A binder for this site on the DUF1579 domain-containing protein from Alphaproteobacteria faced a mixed chemical problem. The surface combined a largely hydrophobic N-terminal segment, loops bearing charges of both signs, and strands with exposed aromatic and aliphatic side chains. An 83-residue helical minibinder was edited against it in successive rounds, each variant being compared with the incumbent, the best design up to that point. All structures and binding effects described here came from computation, not from experiment.

Target sequence: MKRLFAAMMAGMFYAGPASAQDIAPPEACEPGAPHPSAPEEIEQFAFLIGDYTINLHAWREGHWSPPKPGVTARWNGWYGLEGMAVVDEWYNPDPAQDADSPRGINVRMYDPEAEEWDMMWVATSGRQVQDLRAKMIDGVLTMWQVYPERPDFKATFHIDDEDHWSRISYVKDDGGEWVKQYKLAATRIPCAE

Starting binder sequence: MKELIKKLEELIEKVYDFSTEELVELKEEVYEVREDLWMPWDFNGNGKGKSEEYKEDYKKAQKLAKKLIDAINEALEEREAEQ

Modelled complex:
């Protein structure tokens, strides 16, 4: 069987692998520490700290697809706002991307009165701003979007081991049931030295 | 995008022209197309900054890819039941 779509799709997306030579921002390799006054719950997102490559998997009829060739994105996390926040930056490491390529930054702060995270995603793609929340629900760190409203979307975070974490997104199907959509699989890049 | 939409529409109409082995391979290719098609739209979650024509074509391609997968699955199930 020949590939019926391959040439058509190659022109629509990045197909090439990202270079491991891309320089991490200084904060990813000197990430700081939580401020002494930060809520202990700041540790819930400690797995984001560091420098990572991201690969994308999609849910297919009961299993995850193989990862796409190359690297989908770079993820860099650090303790920002003097250690009162977990901050992470996402970007496509291939510099040939246009203004619509995903690039953005999350700022995440725990609110002990609400017992949940306040988070903001600011992205150059479409110049969007998203207001997000996260909370431990039945032992799983779960994220949802408040603005713009996306009531049929949520995501969960999973620590696979000290060098790997993942984020699974979910959408509602026609029957109103949550179904897996994407998995972002993060692999730690050790900083030089 | 228009070329992809046309191809998907053609394949939906011709599902029963393929052998069972060819349908299994085609389904995998359609999943790969669907997954590559998603990233600019579904990954960032809103399509802000895209033209209305792009948004319409993107939605149409997503729906057609799903429709083709469903048609392939229906054909495969029918052939299994005939055994």

## Round 1: Tyr31 and the loop glycines

Tyr31→Arg + Gly45→Glu + Gly49→Asp was predicted to destabilize the complex severely. Binder Tyr31, in the second helix, had rested against target Arg60 and Glu61 and hydrogen-bonded to the latter, while the glycines made little contact. The variant could not be placed reliably, so loss of the ring could not be distinguished from a stiffer, more acidic loop as the cause.

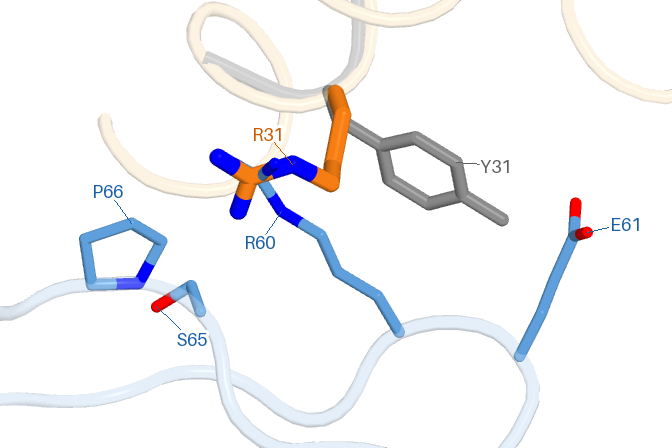
Tyr31→Arg overlaid on the earlier pose, with the old side chain gray, the new one orange, and target residues including Arg60 and Glu61 blue. Here and below, any dashes link polar atoms that lie close in one sampled model; some don't hold up in repeat predictions, and the text doesn't count them.

## Round 2: Positions 31, 43 and 44

Tyr31→Phe + Phe43→Gly + Asn44→Ser greatly underperformed in silico. At the end of the second helix, binder Phe43 had contacted target Trp90, Pro102 and Leu184, and binder Asn44 had hydrogen-bonded to target Ser125. No dependable binding mode emerged. Removing the ring at 43 was a plausible cause, although it was not tested alone.

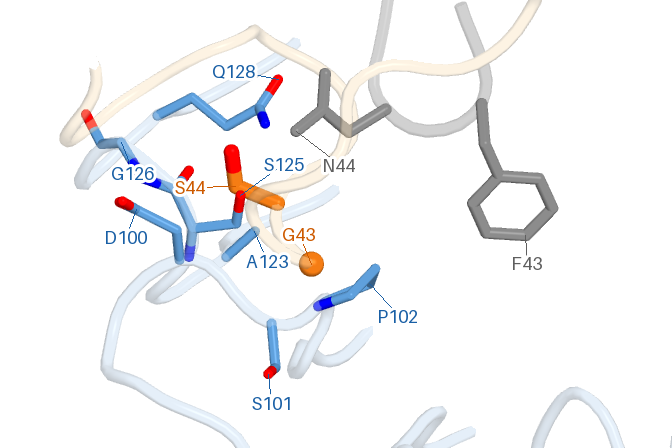
Phe43→Gly + Asn44→Ser overlaid on the earlier pose, near target Pro102, Ser125 and Gln128.

## Round 3: Glu32 and Lys48

With Glu32→Lys + Lys48→Tyr, the binder was predicted to bind far more weakly. Its Glu32 had formed a salt bridge with target Arg3, and its loop residue Lys48 had lain against target Gln128. The charge reversal may have turned attraction into repulsion, but the variant's position was too uncertain to confirm this.

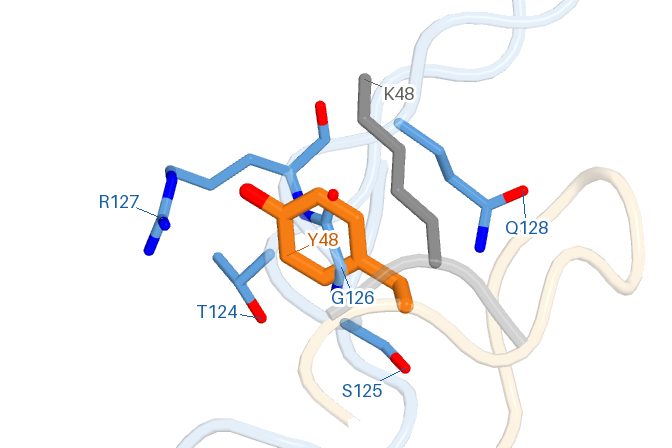
Lys48→Tyr overlaid on the earlier pose, beside target Gly126, Arg127 and Gln128.

## Round 4: Along the second helix

Glu29→Trp + Tyr31→Gln + Phe43→Met was predicted to impair binding heavily, leaving the starting design as incumbent. Binder Glu29 had only grazed the target's first residues. The edits added bulk there while removing the rings that met target Arg60 and Trp90, and without a credible pose their effects could not be separated.

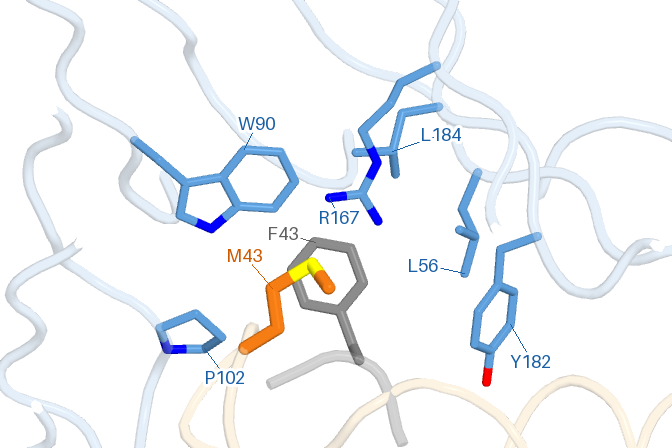
Phe43→Met overlaid on the earlier pose, among target Trp90, Pro102 and Leu184.

## Round 5: Met39 and Asp42

Met39→Phe + Asp42→Ile was predicted to stabilize the complex greatly and gave a new incumbent. Binder Met39 had contacted target Leu56, whereas phenylalanine also reached target Ala58, Lys68 and Tyr182. Isoleucine kept the aspartate's contact with Tyr182 but offered that ring a nonpolar partner. The pose shifted, bringing binder Phe43 against the same tyrosine and breaking the salt bridge from binder Lys50 to target Asp100. A broader hydrophobic patch probably explained the gain, which belonged to the pair jointly.

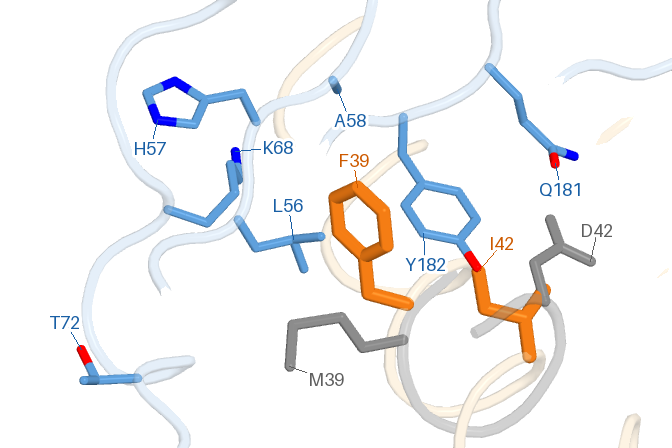
Met39→Phe + Asp42→Ile with target Leu56, Ala58, Lys68 and Tyr182.

## Round 6: Glu35 and Lys48

Glu35→Met + Lys48→Arg underperformed in silico by a wide margin. Binder Glu35, midway along the second helix, had touched target Ala58 and formed salt bridges with target Arg60 and Lys68, while binder Lys48 now hydrogen-bonded to the backbone of target Gly126. The variant found no well-defined placement. Because arginine preserved a charge and methionine removed one, position 35 was the likelier cause.

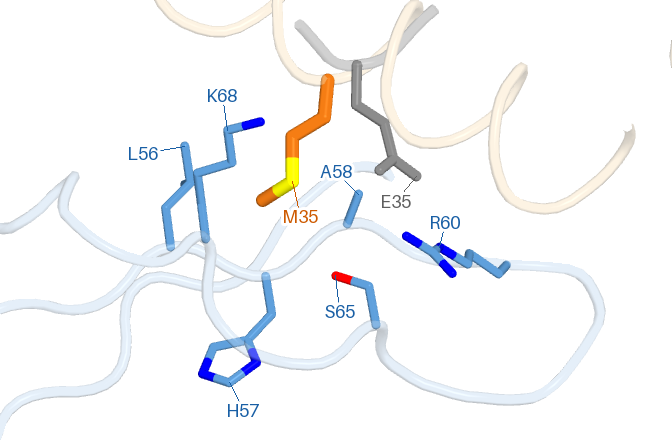
Glu35→Met beside target Ala58, Arg60 and Lys68.

## Round 7: Positions 11, 31 and 44

Leu11→Val + Tyr31→Phe + Asn44→Ser was predicted to improve binding and was carried forward. In the first helix, binder Val11 engaged target Phe5, which leucine had not steadily done, and binder Leu4 and Lys7 joined it there. Binder Phe31 stayed against target Arg60 and Glu61 without the tyrosine's hydrogen bond, and position 44 remained peripheral. Closer first-helix packing may have helped, but no edit was isolated. The result also pointed to Phe43→Gly as the liability in round 2.

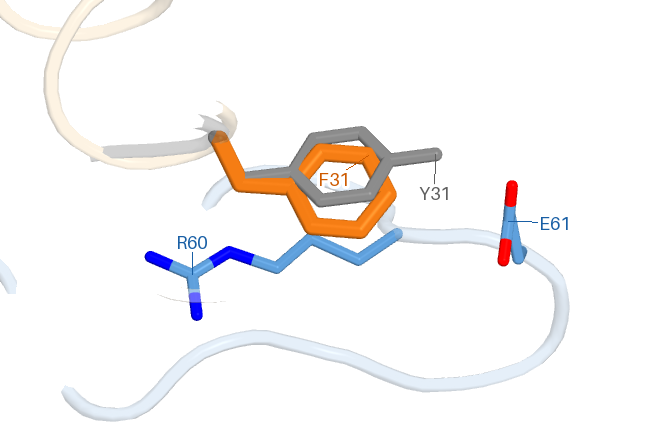
Tyr31→Phe by target Arg60 and Glu61, with the old binder overlaid on the new pose.

## Round 8: Three aromatic residues

Much weaker binding was predicted for Tyr16→Arg + Trp38→Met + Phe43→Gly. Binder Tyr16 had no persistent partner, and binder Trp38 had leaned on target Gln181. Binder Phe43 had met target Leu56 and Tyr182, its backbone hydrogen-bonding to target Gln128. The variant's pose was unresolved, but glycine again drew suspicion, since it offers no side chain and favors helices poorly.

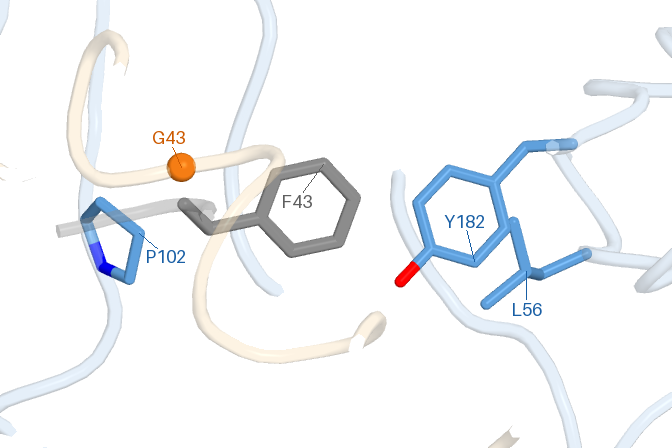
Phe43→Gly with target Leu56, Pro102 and Tyr182.

## Round 9: Arginine at 43

Phe43→Arg alone was predicted to destabilize the complex. The arginine exchanged contacts with target Leu56 and Tyr182 for one with Pro102, and its backbone hydrogen bond moved from target Gln128 to Ser125. Binder Phe39 also left target Tyr182 and picked up Val71. A charged, flexible chain appeared to be a poor substitute for a ring in this hydrophobic cluster.

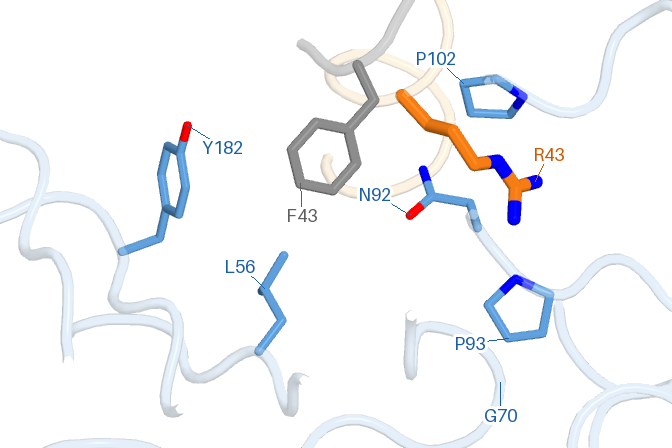
Phe43→Arg among target Leu56, Pro102 and Tyr182.

## Round 10: Asparagine in the loop

The Gly49→Asn variant underperformed in silico. Asparagine hydrogen-bonded to target Asp100, where glycine had made no lasting contact, but binder Phe43 lost both its backbone bond to target Gln128 and its contact with target Tyr182. The new polar interaction seemingly did not repay that disturbance.

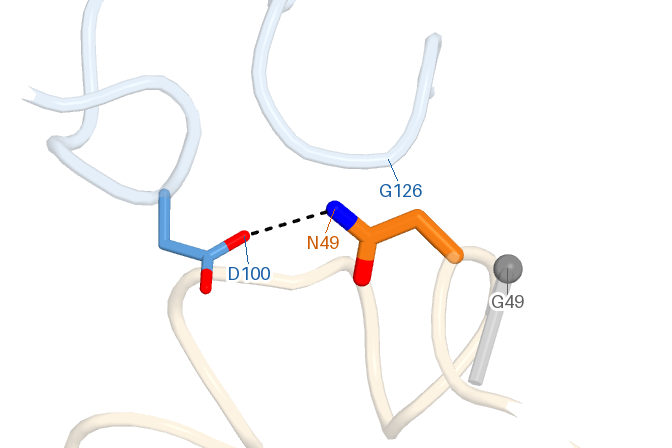
Gly49→Asn near target Asp100 and Gly126.

## Round 11: Arginine at 4

Leu4→Arg left predicted binding essentially unchanged and was not retained. Binder Leu4 had nestled against target Phe5, Met8 and Met9, whereas arginine found no stable partner, and binder Lys7 and Leu8 also lost hold of that segment. The contacts did not explain why these losses cost so little.

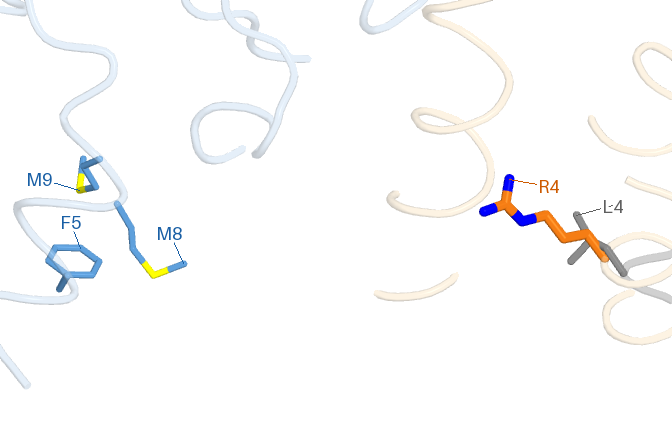
Leu4→Arg with target Phe5, Met8 and Met9.

## Round 12: Methionine at 38

The Trp38→Met variant was predicted to bind more tightly and became the incumbent. Methionine preserved the contact with target Gln181, and binder Glu35 gained packing against target Lys68. However, binder Glu28 lost a salt bridge to target Arg60, and binder Phe43 parted from target Tyr182. The slimmer side chain may have fitted more easily, though the contacts were equivocal. This edit was therefore unlikely to have caused the loss in round 8.

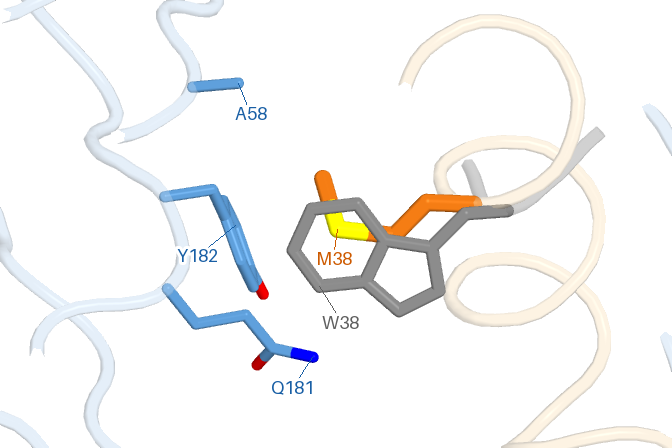
Trp38→Met beside target Ala58, Gln181 and Tyr182.

## Round 13: Val33 and Glu35

Val33→Lys + Glu35→Tyr was predicted to impair binding sharply. Lysine gave up the valine's nonpolar contacts with target Phe5 and Met9. Tyrosine still touched target Ala58 but could not replace the salt bridges to target Arg60 and Lys68. Binder Glu29 and Glu32 also released target Arg3, although binder Glu28 regained its bridge. Both edits appeared chemically mismatched to their surroundings, and either could have dominated.

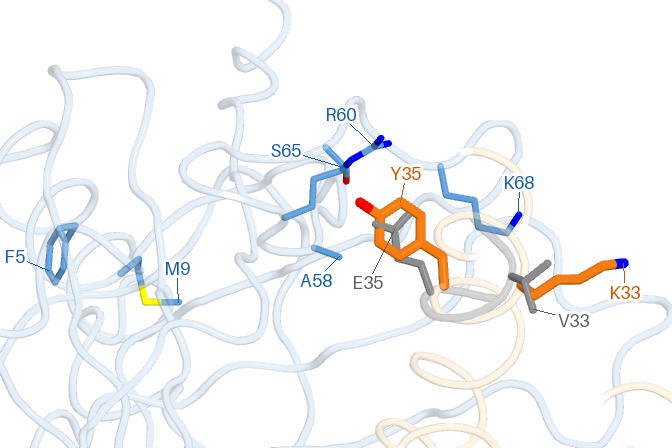
Val33→Lys + Glu35→Tyr with target Phe5, Met9, Arg60 and Lys68.

## Round 14: The first and third helices

Lys7→Thr + Ile69→Val performed about as well as the incumbent in silico and was set aside. Threonine maintained the lysine's contacts with target Phe5 and Met8, and either residue at 69 merely brushed target Glu61. Binder Val11 lost contact with target Phe5, and binder Asp36 its salt bridge to target Lys68, without evident penalty.

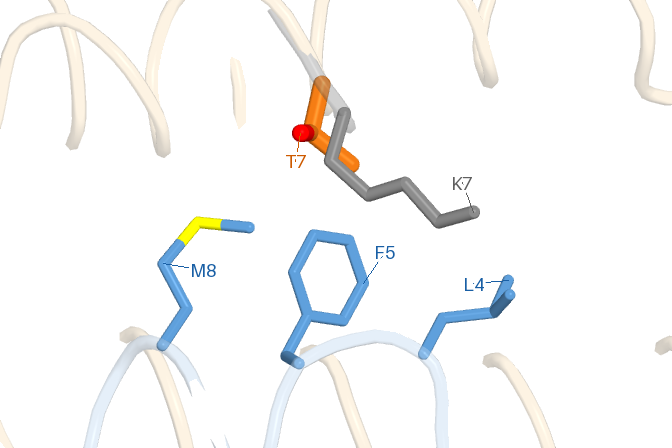
Lys7→Thr near target Leu4, Phe5 and Met8.

## Round 15: Lys7 and Glu35

Lys7→Leu + Glu35→Met was predicted to destabilize the complex strongly. No trustworthy pose was obtained. Binder position 7, facing target Phe5 and Met8, had just tolerated the loss of its charge, whereas every variant lacking binder Glu35 had fared far worse. The missing salt bridges to target Arg60 and Lys68 were thus the more probable explanation.

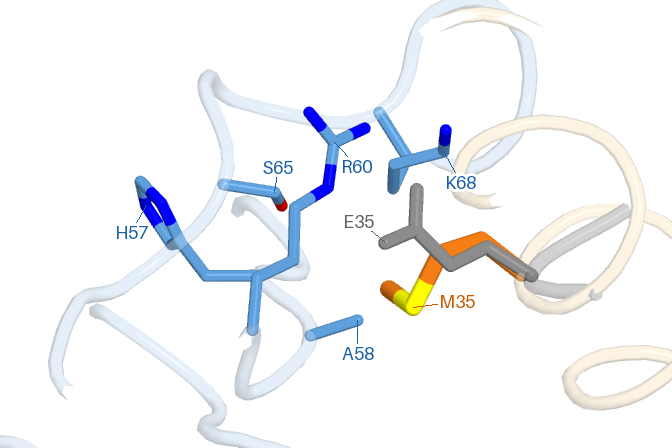
Glu35→Met overlaid on the earlier pose, near target Ala58, Arg60 and Lys68.

## Round 16: Tyrosine at 42

With Ile42→Tyr, the binder was predicted to bind much more weakly. Tyrosine retained the isoleucine's contact with target Tyr182 and added packing and a hydrogen bond to target Gln181, so the contacts did not account for the result. The larger, more polar side chain may have been costly to accommodate.

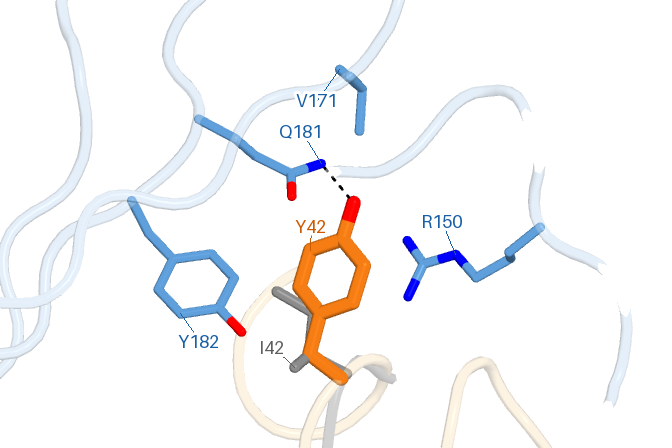
Ile42→Tyr with target Arg150, Val171, Gln181 and Tyr182.

## The resulting design

The best design was that of round 12, which combined Leu11→Val + Tyr31→Phe + Trp38→Met + Met39→Phe + Asp42→Ile + Asn44→Ser. It far outperformed the starting binder in silico, and its interface was modelled with confidence.

Final binder sequence: MKELIKKLEEVIEKVYDFSTEELVELKEEVFEVREDLMFPWIFSGNGKGKSEEYKEDYKKAQKLAKKLIDAINEALEEREAEQ

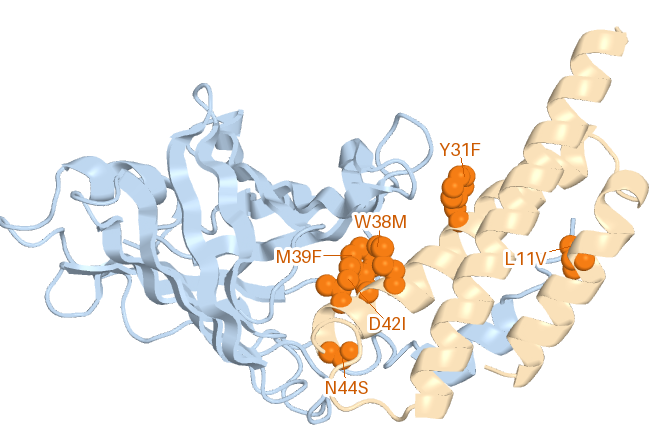
The final complex, with the target pale blue, the binder pale orange and the side chains that differ from the start as orange spheres.

The predictions favored an interface carried mainly by the binder's second helix. Its far end was best kept nonpolar, with Phe39 and Ile42 against target Tyr182, Phe43 among target Leu56, Trp90 and Pro102, and methionine in preference to tryptophan at 38. Its middle appeared to need acids, with Glu35 facing target Arg60 and Lys68 and Glu32 facing target Arg3. A ring at 31, beside target Arg60 and Glu61, and a small hydrophobe at 33, against target Phe5 and Met9, also seemed preferred, although these four positions were only edited in combinations. The first helix covered target Phe5 and Met8 but tolerated polar residues at 4 and 7.

The predictions disfavored arginine at binder position 43, tyrosine at 42 and asparagine at 49. Less directly, they argued against glycine at 43, a charge at 33 and removal of the acid at 32 or 35. Overall, they favored well-fitted nonpolar side chains and complementary charges over added hydrogen bonds.